The target is a bacterial transcriptional regulator of the BlaI/MecI/CopY family. Its site is largely helical, with hydrophobic patches bordered by charged residues, and a 76-residue minibinder meets it mainly through binder helices 1 and 4.

Target: MKELTKGEEQVMQVIWNIGQGFANEIIAAFPEPKPAYNTVLTVIKILENKGFVTHETFCRANRYSAIISKEEYSQRYLGSVVERYFNNSYLDLVSSFAKKENFSIEELESLKKVIDEAIENEKK

Starting binder, our first running best: SLALIIVRFLAFIFYIMTGSEEKYQKVKERVDKYAEENGEDDIEGLFNVLIDTVGEFKDEEESASKLRILYDFLTN

Every structure and binding outcome here is computed rather than measured.

## Mutant 1

Binder Arg8 pairs with target Glu101, while Lys66 and Ile69 both meet target Glu9 and Tyr73. Does Arg8Ile/Lys66Arg/Ile69Gly disrupt association?

Prediction: Yes, severely. No reliable pose emerges. Glycine may weaken helix 4 and its packing, but any of the swaps could contribute.

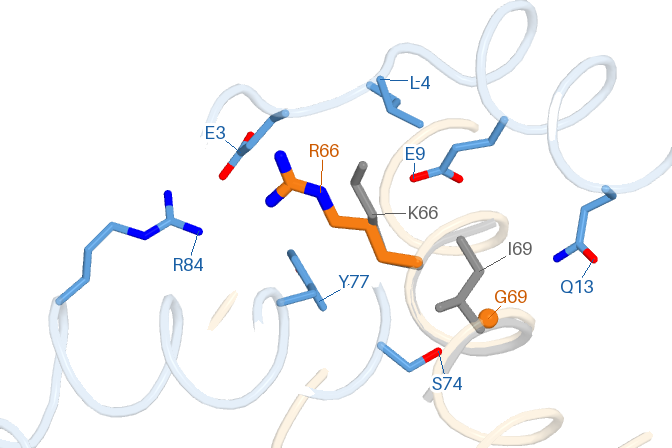
Lys66Arg/Ile69Gly on the earlier pose near target Glu9 and Tyr77, with old side chains gray, new ones orange and target residues blue. The close-ups each come from a single predicted structure, whose polar contacts are dashed; a bond that most other predictions lack is treated as absent in the text.

## Mutant 2

Binder Ile16 touches target Tyr85 and Phe86, Lys28 pairs with target Glu101, and Phe73 reaches target Leu78 and Ile119. What does Ile16Val/Lys28Ala/Phe73Met do to affinity?

Prediction: It leaves it about unchanged. Valine keeps the same partners and methionine keeps most. The lost Lys28 salt bridge appears dispensable.

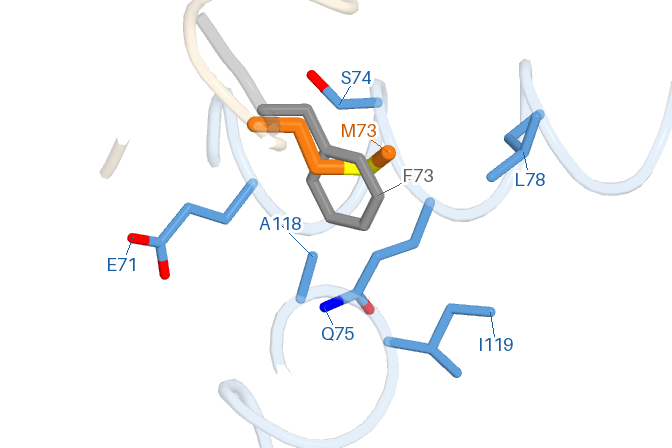
Phe73Met beside target Ser74, Leu78 and Ala118.

## Mutant 3

Binder Leu2 rests on target Val114, Arg8 on target Phe97 and Phe103, and Glu62 on target Lys6. Would we expect Leu2Val/Arg8Thr/Glu62Arg to bind less well?

Prediction: No, comparable binding is expected. Threonine retains the aromatic contacts without the salt bridge to target Glu101. Arg62 pairs with target Glu3 and Glu9, perhaps compensating.

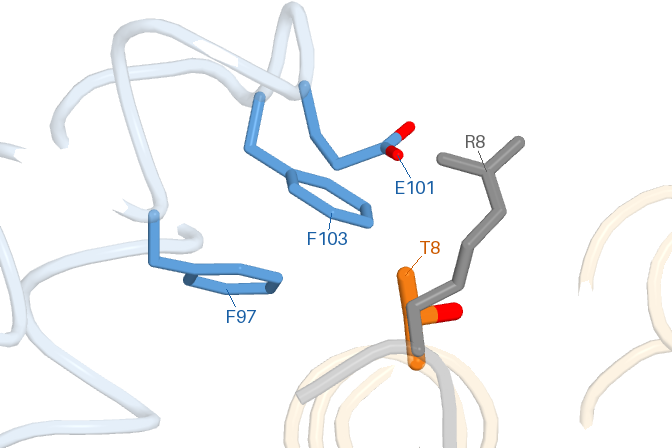
Arg8Thr beside target Phe97, Glu101 and Phe103.

## Mutant 4

Binder Ile13 touches target Leu93, Glu62 touches target Lys6, and Lys66 pairs with target Glu9. Does Ile13Gln/Glu62Ala/Lys66Asn gain or lose affinity?

Prediction: Neither; affinity is roughly conserved. Those contacts fade, and Asn66 hydrogen-bonds to target Tyr77, so none of the old side chains seems essential.

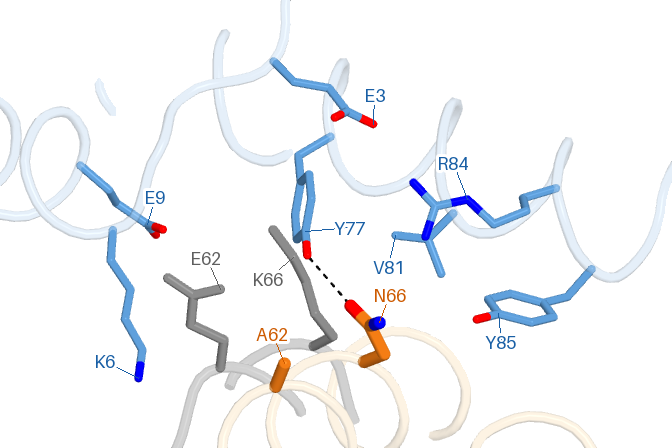
Lys66Asn/Glu62Ala near target Lys6, Glu9 and Tyr77.

## Mutant 5

Binder Phe9, on helix 1, nestles among target Leu93, Phe97, Leu111 and Ile115. Following Phe9Leu, how does binding compare with the running best?

Prediction: It is comparable. Leucine reaches only target Phe97 and Leu111, but a smaller hydrophobic group apparently suffices.

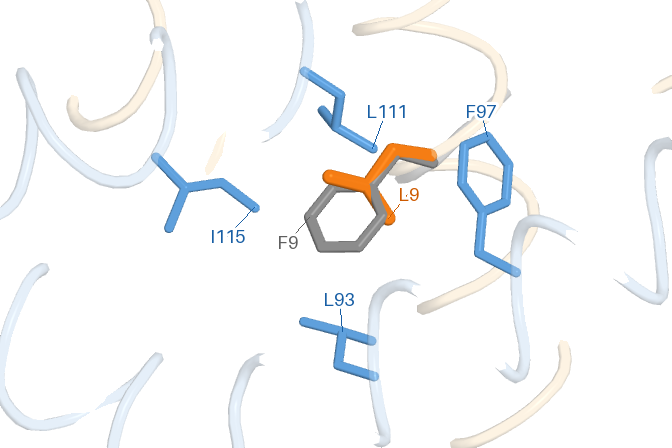
Phe9Leu among target Leu93, Phe97, Leu111 and Ile115.

## Mutant 6

Binder Phe9 occupies that hydrophobic patch, and Lys28, on helix 2, pairs with target Glu101. True or false: Phe9Ile/Lys28Arg would boost affinity?

Prediction: False; affinity goes down, and the pose is uncertain. Isoleucine branches closer to the backbone than leucine and may fit poorly, though Arg28 could also matter.

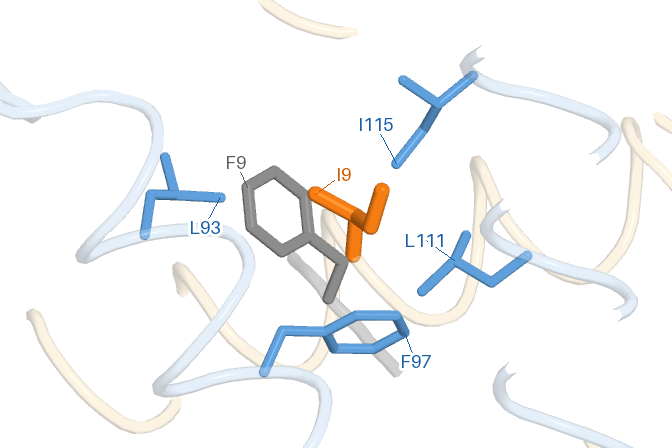
Phe9Ile near target Leu93, Phe97 and Leu111.

## Mutant 7

Binder Ser1 grazes target Glu107, Ile5 lies against target Phe103 and Leu111, and Phe9 sits alongside. Does Ser1Trp/Ile5Leu/Phe9Glu disrupt association?

Prediction: Yes, greatly, leaving no dependable pose. The likeliest cost is burying glutamate's charge among oily side chains, although that swap is not isolated.

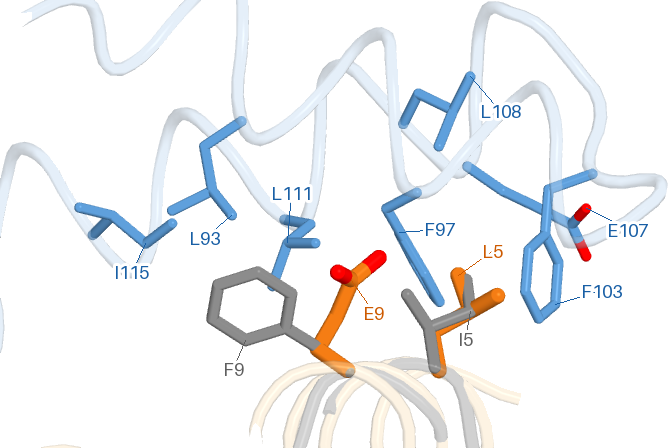
Phe9Glu/Ile5Leu on the earlier pose near target Phe97, Phe103 and Leu111.

## Mutant 8

On helix 4, binder Asp72 pairs with target Lys70, and Leu74 touches target Val114 and Ile115. Should we anticipate weaker binding from Asp72Gln/Leu74Val?

Prediction: Yes, weaker binding is anticipated. The pose is unresolved, but removing a charge and shortening a hydrophobic side chain could each cost an interaction.

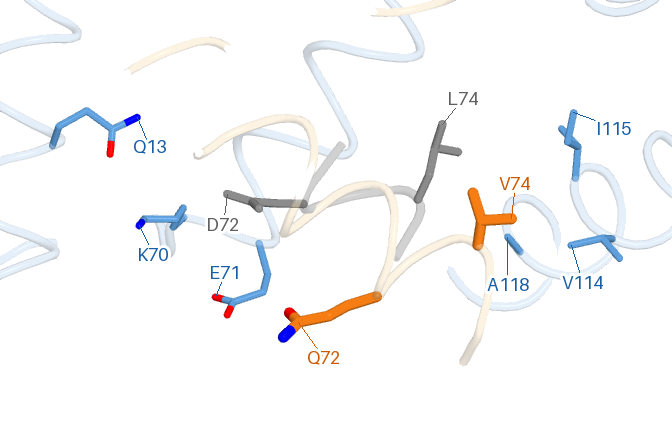
Leu74Val/Asp72Gln near target Lys70, Val114 and Ile115.

## Mutant 9

Binder Phe9 and Ile13 share target Leu93, while Glu61 pairs with target Lys6. Is affinity gained or lost with Phe9Leu/Ile13Arg/Glu61Met?

Prediction: Much is lost, and no clear pose remains. Phe9Leu alone is tolerated, so suspicion falls on the other swaps or the combination, perhaps on arginine's charge beside a hydrophobic surface.

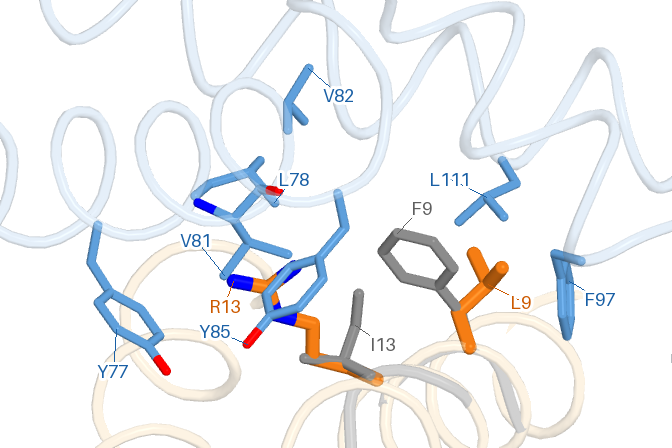
Phe9Leu/Ile13Arg on the earlier pose near target Val81, Tyr85 and Phe97.

## Mutant 10

Binder Glu61 forms a salt bridge with target Lys6, and Ser65, a turn along, hydrogen-bonds to target Glu9. After Glu61Asp/Ser65Arg, how does the binder compare?

Prediction: It binds better and replaces the starting design as the running best. The pose shifts, with Arg65 pairing with target Glu9 and leaning on target Tyr77, while Asp61 has no lasting partner. Arginine's reach and charge plausibly help, though the swaps are not separated.

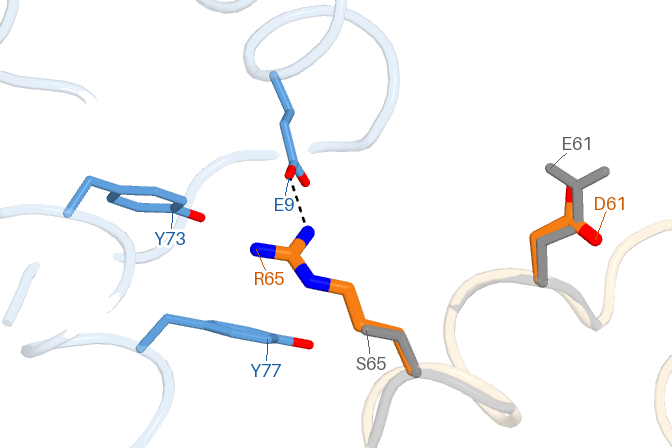
Ser65Arg/Glu61Asp near target Glu9, Tyr73 and Tyr77, with the old binder laid onto the new pose.

## Mutant 11

Binder Arg8 still pairs with target Glu101, but Lys66 now touches target Val81, and Phe73 reaches target Val82 and Phe86. True or false: Arg8Ile/Lys66Arg/Phe73Met would raise affinity?

Prediction: False; affinity falls steeply. There is no trustworthy pose to explain why. Mutant 1 shares Arg8Ile/Lys66Arg, which casts suspicion on that pair.

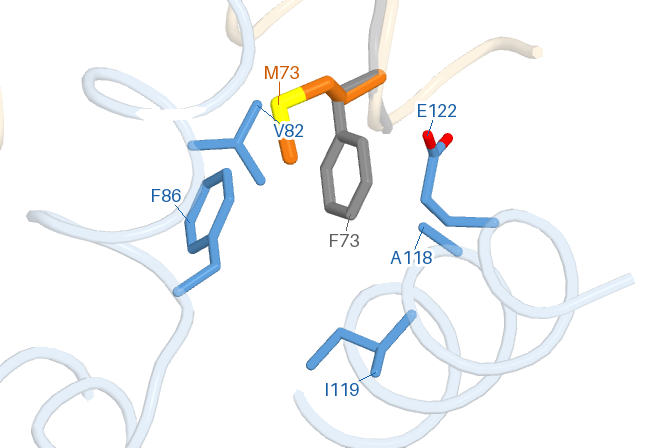
Phe73Met on the earlier pose near target Val82, Phe86 and Ile119.

## Mutant 12

Binder Arg8 and Phe9 both contact target Phe97, and Tyr15 lies against target Lys100. Does Arg8Met/Phe9Asp/Tyr15Glu disrupt association?

Prediction: Yes, badly, with no convincing pose. As in mutant 7, an acid at position 9 probably suits the hydrophobic patch poorly, though its companions may add to the damage.

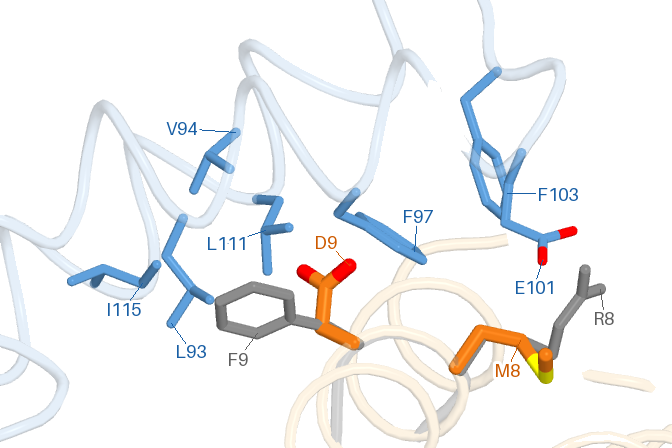
Phe9Asp/Arg8Met on the earlier pose near target Leu93, Phe97 and Glu101.

## Mutant 13

Binder Met17, on helix 1, rests against target Tyr85. What does Met17Glu do to affinity?

Prediction: It raises it, giving a new running best. Glu17 hydrogen-bonds to target Tyr77 and Tyr85 and forms a salt bridge with target Arg84. This lone swap likely helps because a carboxylate can engage hydroxyls and a positive charge far better than methionine can.

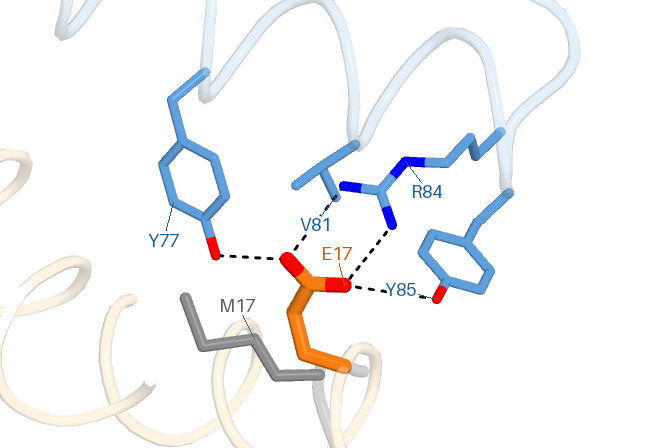
Met17Glu near target Tyr77, Arg84 and Tyr85, with the old binder laid onto the new pose.

## Mutant 14

Binder Ile6 touches target Val114, Ser63 has no regular partner, and Ile69 meets target Glu9, Tyr73 and Ser74. Would we expect Ile6Lys/Ser63Leu/Ile69Leu to bind less well?

Prediction: No, we would expect better binding, and this becomes the running best. Leu69 settles against target Lys70 and Tyr73, while Lys6 and Leu63 of the binder only brush the target. Binder Lys66 gains a salt bridge to target Glu3. Helix 4 may sit better, but no single swap can take the credit.

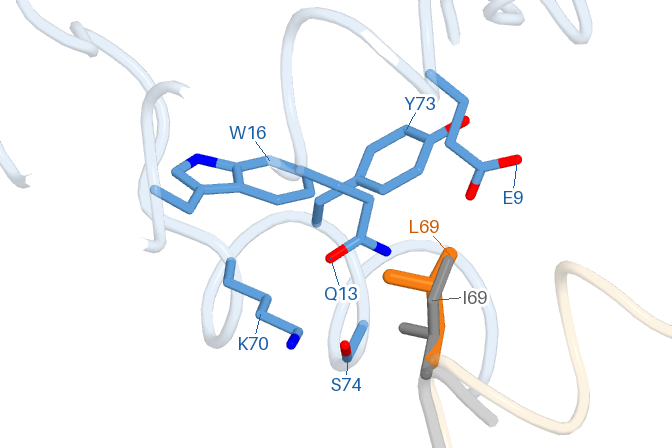
Ile69Leu near target Lys70, Tyr73 and Ser74.

## Mutant 15

Binder Leu2 now lacks a stable contact, Arg8 pairs with target Glu101, and Phe12 spans target Phe86, Leu93 and Phe97. Does Leu2Val/Arg8Gln/Phe12Leu gain or lose affinity?

Prediction: It loses a great deal, and the binder cannot be placed reliably. Since mutant 3 tolerates Leu2Val and a neutral residue at position 8, losing Phe12's broad ring is a plausible cause.

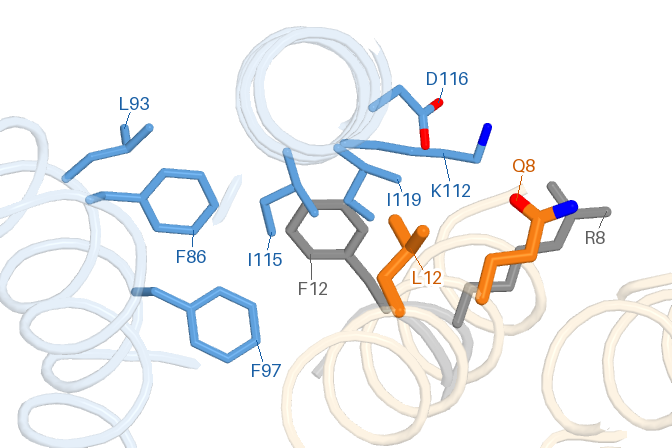
Phe12Leu/Arg8Gln near target Phe86, Leu93 and Phe97.

## Mutant 16

Binder Arg65 pairs with target Glu9, and Leu74 now just grazes target Val114. True or false: Arg65Gln/Leu74Tyr would boost affinity?

Prediction: False; affinity drops sharply. Gln65 touches only target Lys6, Tyr74 finds no steady partner, and binder Lys66 switches from target Glu3 to Glu9. Losing arginine's salt bridge may be responsible, as may tyrosine's bulk.

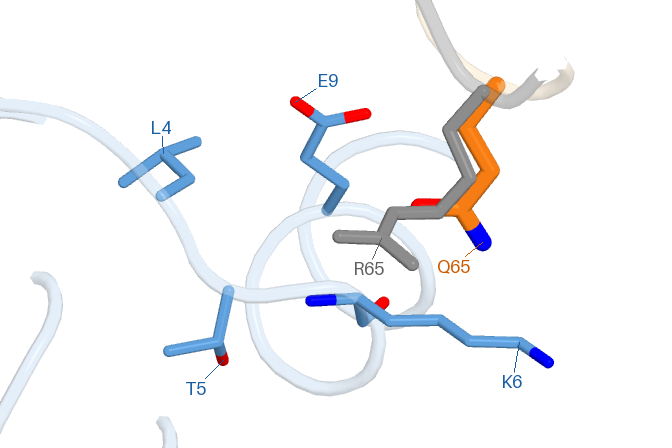
Arg65Gln near target Lys6 and Glu9.

## The design and its lessons

The overall best is mutant 14, carrying Ile6Lys/Met17Glu/Glu61Asp/Ser63Leu/Ser65Arg/Ile69Leu. It is predicted to bind far better than the start, with a confidently modelled interface.

Final binder: SLALIKVRFLAFIFYIETGSEEKYQKVKERVDKYAEENGEDDIEGLFNVLIDTVGEFKDEDELARKLRLLYDFLTN

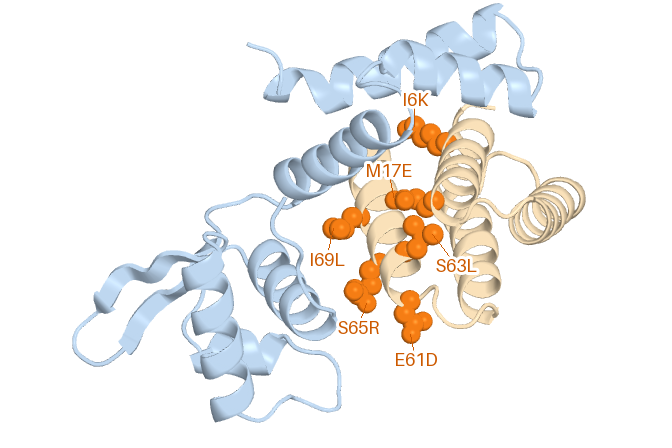
The final complex, with the target pale blue, the binder pale orange and side chains that differ from the start as orange spheres.

What does this target want? On binder helix 1, the predictions favor hydrophobic side chains at positions 5, 9, 12 and 16, facing the surface around target Phe86, Leu93, Phe97 and Phe103. Position 9 accepts phenylalanine or leucine, and position 12 is probably best left aromatic. At position 17 they favor glutamate, facing target Tyr77, Arg84 and Tyr85.

On helix 4, they favor Arg65 opposite target Glu9, Leu69 against target Tyr73, and Asp72 beside target Lys70, although this evidence comes from combined swaps. With the same caution, they argue against acids or isoleucine at binder position 9, arginine at 13, glycine at 69, valine or tyrosine at 74, and the pairing Arg8Ile/Lys66Arg.